# Swapping side chains in an antibody against a DUF1844 protein

The target is a bacterial DUF1844 domain-containing protein, possibly just one domain of it: MLVSYLSTTAMFQLGLLPGPGGERISPDLANARRTIDLLGVLERKTCGNLTAEEAQLLDDVLADLRMGYVEMENRLAKKRK

The starting binder is an antibody Fv: VH: EVQLQQSGAELVKPGASVKLSCTASGFTYTTYYSHWVKQRPEQGLEWIGRILSSNGKTKYDPKFQGKATITADTSSNSAYLQLSSLTSEDTAVYYCSRSLPLSFLGYWGQGTLVTVSA VL: DIQMTQSPSSLSASLGGKVTITCKASQDVQIWFAWYQHKPGKGPRLLIHYTSVLQPGIPSRFSGSGSGRDYSFSISNLEPEDIATYYCLQRDFLSTFGGGTKLEIK

The predicted pose of the binder on its target:
């Protein structure tokens, strides 16, 4: 539940999900970075205490979020230029 | 426009191996997943597995572990599916697809028919 | 692993009508849910992702909803080009398609 909540929060902050009423949400890269970093802390604090499937899921979620952050950063850079 | 072009139909004998290819054009993202999906005649779609472009890390549905090997060549914008120890159960159309991180399979090839016949 | 139960397996409906297809996941998959259209000789086509978000270029007569384990997909004002097989997909730890629903228009 906590991992799912934080990952979903990060996706909203990356602008990848519509808001509660279906509205578009502007990317907030600073807060997205902080949420992703918090998941990284969670991964480190639970190291050795997860099943193989749980550890793989958390690793996959973090990898996807980090890659998604870079992609959104690149899109915003293209738009600025 | 993005196009995923798959290699041509294959007619192969039981016990052999086959390697299918999928090459993208117009696809300029550097970080993405390449997927393979199987559809037997008159059956539904089955996800086989995926490979991440940036590090080559793979993930497979357990049903295909040991049967399928997914590889990629990012310099040629290509992904490959190798199927080993072919049986009649492997007769199917195989689709390649791509997704961005956090996204769904949104880009699809035309499919490659593999027929396994004695 | 996650099991997907898609219903019905086939459907026959009239032009201009409405159909609804359901998928039930064996576990909660939240927003990681999509719907695909597949016609013979072509690759599958993504219609709806994140449970209810319509892809660009897809007509608004297609819709999706759901939460937890229970997800629905509807087509209203049916047209001849809607003849196809439809699949749900969940994208959690692994990707899993539903069994598919063949839509025929009588």
């Amino acid at each position: 539940m906590l991992v799912s909540y934080l990952s979903t929060t990060a996706m909203f902050q990356l602008g990848l999900l519509p808001g509660p009423g279906g509205e578009r949400i502007s990317p907030d890269l600073a807060n997205a970075r902080r949420t992703i970093d918090l998941l990284g802390v969670l991964e480190r604090k639970t190291c050795g205490n997860l099943t193989a499937e749980e550890a793989q899921l958390l690793d996959d979620v973090l990898a996807d979020l980090r890659m998604g952050y870079v992609e959104m950063e690149n899109r915003l850079a293209k738009k600025r230029k | 426009e993005v196009q995923l072009q798959q290699s041509g139909a294959e007619l192969v004998k039981p016990g052999a191996s086959v390697k299918l290819s999928c090459t993208a054009s117009g696809f300029t993202y550097t970080t993405y997943y390449s997927h393979w999906v199987k559809q037997r005649p008159e059956q539904g779609l089955e996800w086989i597995g995926r490979i991440l472009s940036s590090n080559g890390k793979t993930k497979y549905d357990p049903k295909f572990q040991g049967k399928a090997t997914i590889t990629a060549d990012t310099s040629s914008n290509s992904a490959y599916l190798q199927l080993s120890s072919l049986t009649s159960e492997d007769t199917a159309v195989y689709y390649c697809s791509r997704s961005l991180p956090l996204s769904f399979l949104g880009y699809w090839g035309q499919g490659t028919l593999v027929t396994v016949s004695a | 692993d996650i099991q997907m139960t898609q219903s019905p397996s086939s459907l026959s409906a009239s032009l201009g009508g409405k159909v609804t297809i359901t998928c039930k996941a064996s576990q909660d998959v939240q927003i990681w849910f999509a719907w695909y259209q597949h016609k013979p000789g072509k690759g599958p086509r993504l219609l709806i992702h994140y449970t209810s978000v319509l892809q660009p270029g897809i007509p608004s007569r297609f819709s999706g909803s759901g939460s937890g384990r229970d997800y629905s997909f509807s087509i209203s004002n049916l047209e001849p080009e809607d003849i196809a097989t439809y699949y749900c997909l969940q994208r959690d730890f692994l990707s899993t398609f539903g069994g598919g629903t063949k839509l025929e228009i009588k």

Binder residues are labelled VH or VL and numbered sequentially along each chain, not by an antibody scheme. All structures and binding effects here are model predictions, and experiments might show something different.

The site is mostly helical, with two kinds of surface. The target's acidic D59, D60 and D64 meet lysines and arginines of the starting antibody. Its hydrophobic M11, L16, L17, L57 and M67 meet mainly aliphatic and aromatic side chains.

## Design 1: VH T31→S

VH T31, in CDR-H1, rests against target M67. Serine keeps its hydroxyl and drops its methyl group.

Computed binding is about the same, so the starting antibody remains the best design so far. Serine still contacts target M67, which suggests the methyl adds little.

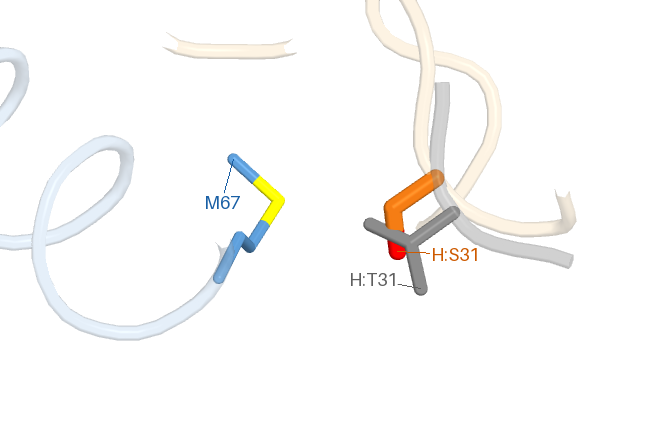
VH T31→S beside target M67, with the old side chain gray, the new one orange and the target's residues blue. Dashes in these pictures mark polar contacts in a single prediction; only those that persist from model to model count as bonds in the text.

## Design 2: VH Y29→R + VH L52→N

VH Y29, in CDR-H1, lies against target E71, while VH L52, in CDR-H2, touches target M67.

This design comes out ahead in the prediction, and both swaps are carried forward. The arginine forms a salt bridge with target E71, though it also approaches the positive R75. The asparagine keeps the contact with target M67. Elsewhere, VH P101 trades target D64 for G68, and VL I31 loses target M11. The new charge pair is a plausible cause, but neither swap is tested alone.

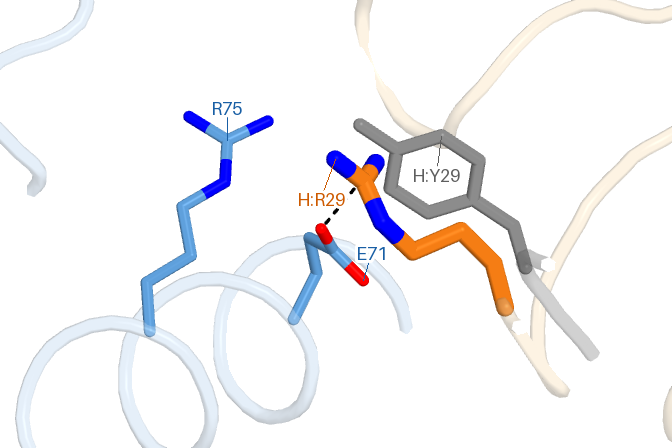
VH Y29→R with target E71 and R75.

## Design 3: VH T31→D + VH K59→L

VH T31 touches target M67. VH K59, in CDR-H2, lies along target Q56 and D60 and forms a salt bridge with the latter.

Computed binding goes down sharply, and the pair is dropped. The model cannot place the antibody reliably, so there are no new contacts to read. Removing a positive charge and adding a negative one probably suits this acidic site poorly, although either swap could be responsible.

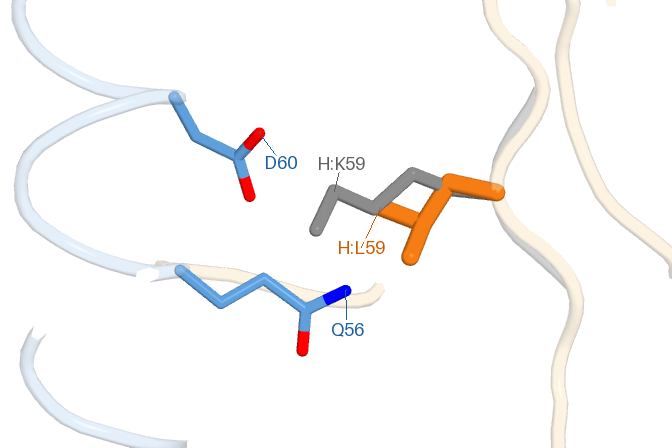
VH K59→L laid onto the earlier design's pose, with target Q56 and D60.

## Design 4: VH S54→V + VL T51→I

VH S54, in CDR-H2, only grazes target M67. VL T51, in CDR-L2, has no consistent contact with the target.

By the model, this design is much less likely to bind, and it is set aside. No dependable binding arrangement emerges. Both swaps replace a small polar side chain with a hydrophobic one, but the old contacts do not explain so large a loss.

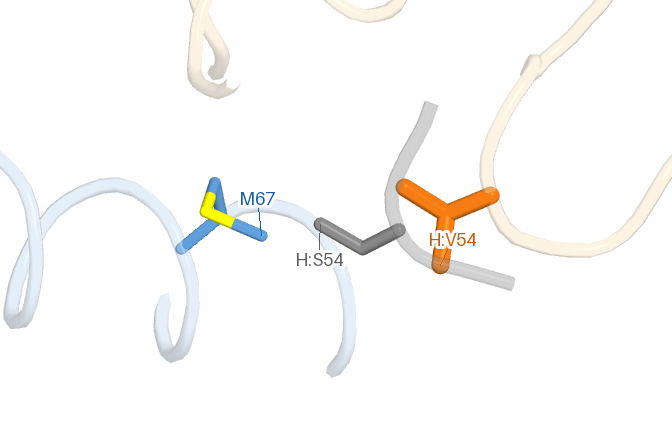
VH S54→V beside target M67.

## Design 5: VH T31→S

Serine again replaces the threonine that touches target M67, now with the swaps of design 2 in place.

The predicted effect is neutral, leaving design 2 as the best design so far. Serine holds the same contact, and VL I31 regains target M11 without evident benefit.

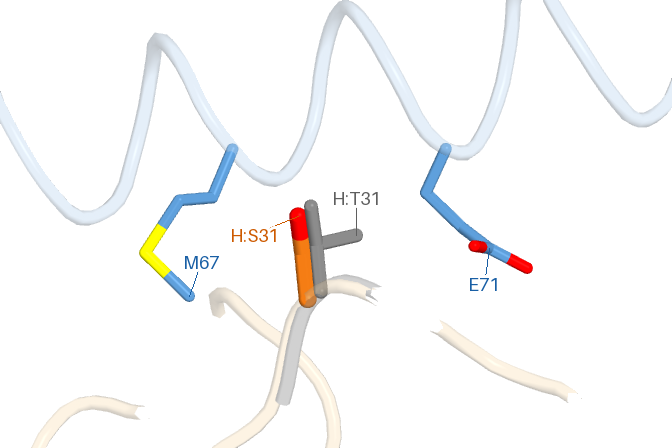
VH T31→S with target M67 and E71.

## Design 6: VL Q30→S + VL F33→L

Both positions are in CDR-L1. VL Q30 makes a hydrogen bond to target S4, and VL F33 has no regular partner on the target.

Computed binding goes up, making this the best design so far. The serine gives up the hydrogen bond and just brushes target T8, while the leucine makes no lasting target contact. VL I31 picks up target M11, and VH P101 loses target G68.

Smaller side chains may let the loop settle differently, but the contacts give no clear explanation. The same VL I31 contact appears in design 5 without a gain.

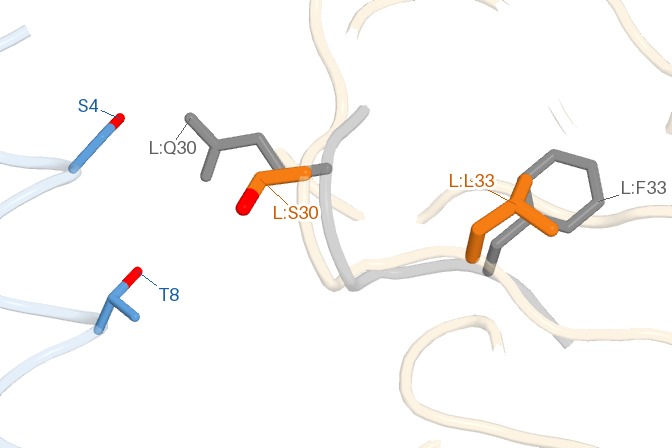
VL Q30→S + VL F33→L with target S4 and T8.

## Design 7: VL D92→Y

VL D92 sits in CDR-L3, between two interface residues, but does not consistently touch the target itself.

The predicted effect is strongly positive, and the swap joins the best design so far. Tyrosine reaches target S4 and L57. Its neighbour VL F93 gains a contact with target E53, and VH R50 recovers the salt bridge to target D60 seen in the starting antibody.

Here a single swap earns the credit. The ring probably fills unused space beside a hydrophobic patch, and removing a negative charge near an acidic surface may also help.

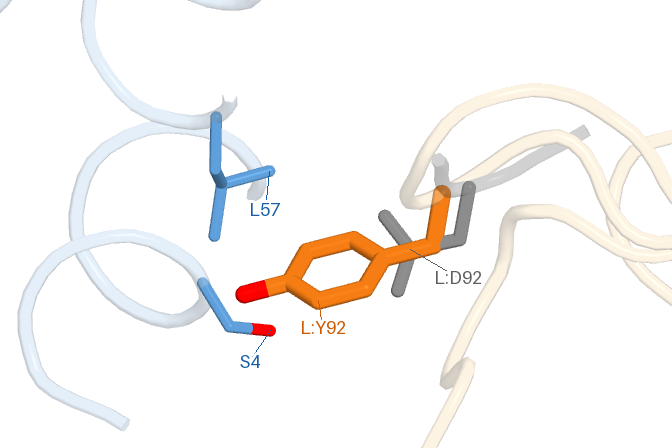
VL D92→Y with target S4 and L57.

## Design 8: VH S54→V + VL T51→I

The pair from design 4 returns, built on design 7. As before, VH S54 skims target M67 and VL T51 has no stable target contact.

This time the prediction is level with the best design so far, and neither swap is kept. Valine rests on target M67, isoleucine finds no partner, and VH K59 loses target Q56. The same swaps can fare differently on different backgrounds; perhaps the improved interface now tolerates a disturbance that the earlier one could not.

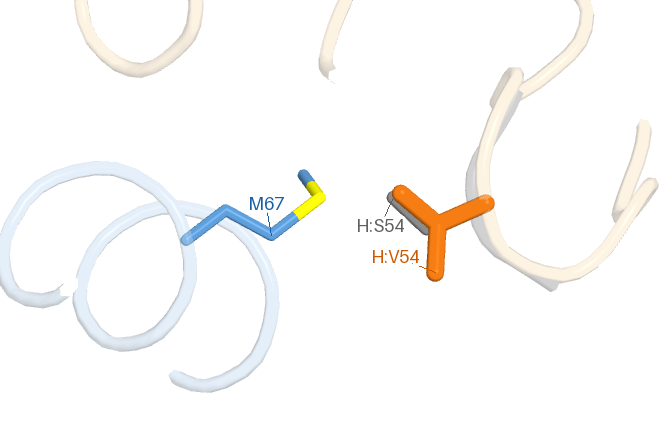
VH S54→V next to target M67.

## Design 9: VH T31→S + VH S54→V

Both old residues face target M67, VH T31 in full contact and VH S54 only marginally.

Computed binding hardly moves, so design 7 stays. Both new side chains touch target M67, suggesting that a little more contact with this methionine is worth little.

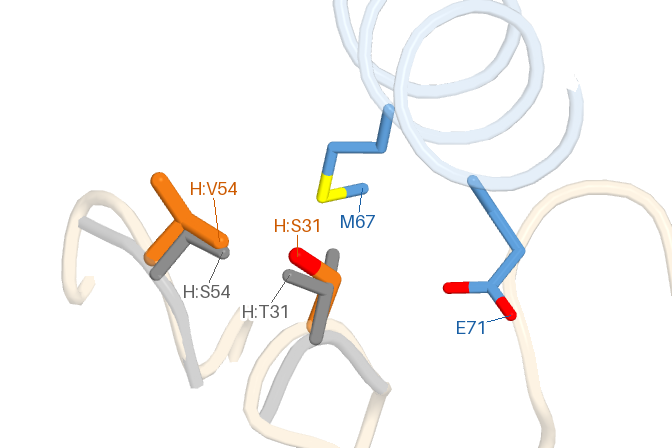
VH T31→S + VH S54→V with target M67 and E71.

## Design 10: VH T31→S + VH S34→D

In CDR-H1, VH T31 leans on target M67, whereas VH S34 makes no persistent target contact.

The pair is expected neither to help nor to hurt, and is not carried forward. Serine retains target M67, and aspartate does not engage the target. An added negative charge can thus be tolerated, possibly because this one stays out of the interface.

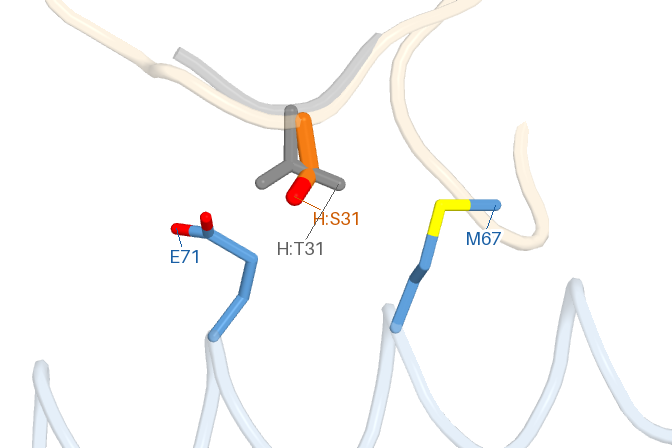
VH T31→S near target M67 and E71.

## Design 11: VH S54→F + VH P101→N

VH S54 lies at the edge of target M67, and VH P101, in CDR-H3, sits directly against it.

The design comes out far behind in the prediction and is discarded. Both new residues contact target M67, and the asparagine adds a hydrogen bond to the backbone of target D64. However, VH Y33 and VH N52 lose target M67, and VH K59 loses target Q56.

The bulky phenylalanine may crowd out its neighbours, or losing the rigid proline may loosen CDR-H3. Either way, a new hydrogen bond does not guarantee a gain.

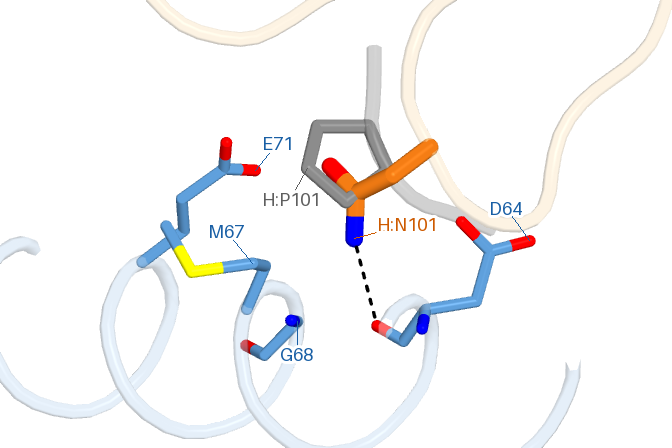
VH P101→N with target D64, M67, G68 and E71.

## Design 12: VL I31→G

VL I31, in CDR-L1, nestles against target M11 and L17. Glycine removes the side chain entirely.

This swap is expected to hurt badly, so isoleucine stays. Glycine keeps neither contact, and VH L102 loses target G68, although VL S30 gains a hydrogen bond to target S4. The likely cost is an uncovered hydrophobic patch, perhaps compounded by a more flexible loop.

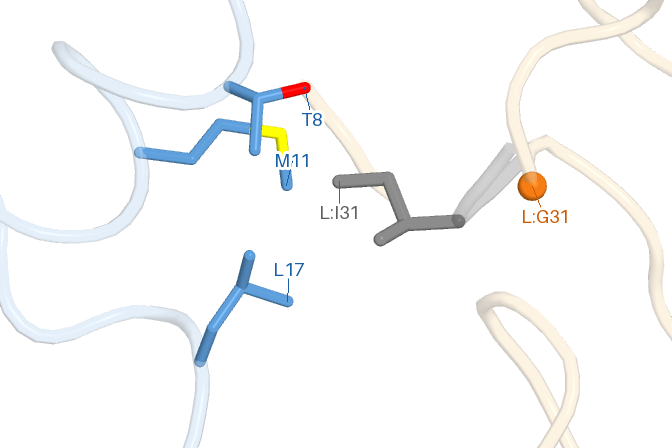
VL I31→G with target T8, M11 and L17.

## Design 13: VL Y50→I + VL R91→Y

VL Y50, in CDR-L2, covers target M11 and L17. VL R91, in CDR-L3, forms a salt bridge with target D64.

The predicted effect is strongly negative, and both swaps are rejected. The model finds no trustworthy placement for the antibody. Isoleucine lacks the broad face of a ring, and tyrosine cannot replace a positive charge, so either loss or both could matter.

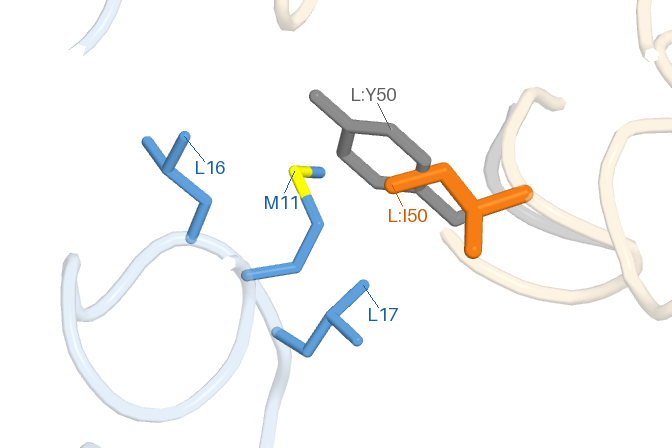
VL Y50→I laid onto the earlier design's pose, with target M11, L16 and L17.

## Design 14: VH T31→S

VH T31, still against target M67, is now swapped alone on design 7.

The prediction shows no real change, and threonine is retained. Serine only lightly touches target M67 and E71, again implying that the methyl group matters little.

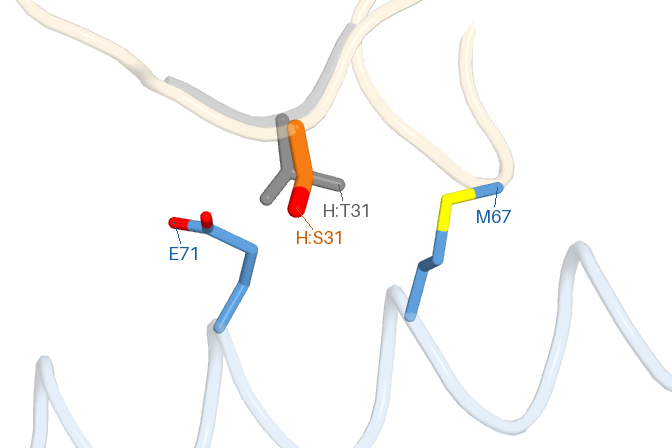
VH T31→S alongside target M67 and E71.

## Design 15: VH S54→V

VH S54, with its glancing contact to target M67, becomes valine without a second swap.

By the model, the antibody is about as likely to bind as before, so serine stays. Valine makes fuller contact with target M67, but that residue already has several binder neighbours and may gain little from another.

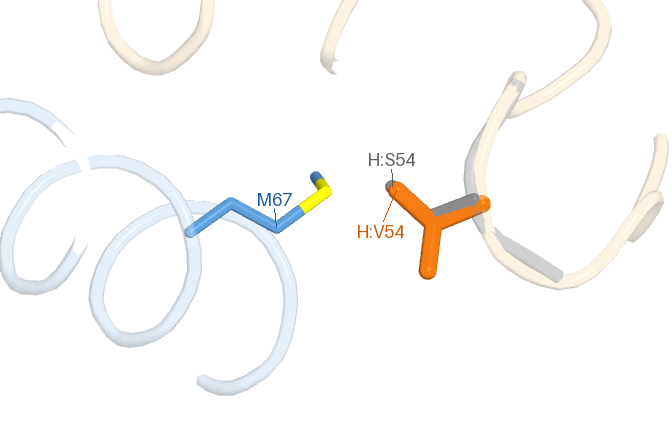
VH S54→V with target M67.

## The resulting antibody

Design 7 is the best overall and comes out far ahead of the start in the prediction, with a confidently modelled interface. It carries VH Y29→R + VH L52→N + VL Q30→S + VL F33→L + VL D92→Y.

Its sequence is: VH: EVQLQQSGAELVKPGASVKLSCTASGFTRTTYYSHWVKQRPEQGLEWIGRINSSNGKTKYDPKFQGKATITADTSSNSAYLQLSSLTSEDTAVYYCSRSLPLSFLGYWGQGTLVTVSA VL: DIQMTQSPSSLSASLGGKVTITCKASQDVSIWLAWYQHKPGKGPRLLIHYTSVLQPGIPSRFSGSGSGRDYSFSISNLEPEDIATYYCLQRYFLSTFGGGTKLEIK

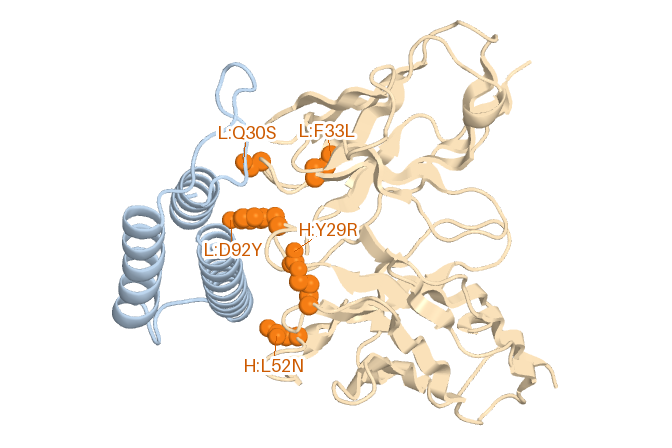
The whole final complex, with the target pale blue, the binder pale orange and side chains that differ from the start as orange spheres.

## What this target wants from a binder

The predictions favor hydrophobic cover on two patches. The clearest evidence supports tyrosine at VL 92, against target S4 and L57, and isoleucine at VL 31, against target M11 and L17. VL F93 adds to the first patch, while VL W32, VL Y50 and VH L102 surround target M11.

They also favor positive side chains facing the target's acids: VH R29 at E71, VH R50 and VH K59 at D60, VH K57 at D59, and VL R91 at D64. This rests on modelled contacts and paired swaps, so the worth of each salt bridge is uncertain.

Around target M67, threonine or serine at VH 31 and serine or valine at VH 54 serve about equally in the final background. The predictions argue against glycine at VL 31, against combinations that remove a salt bridge, and against pairing a bulky ring at VH 54 with loss of VH P101.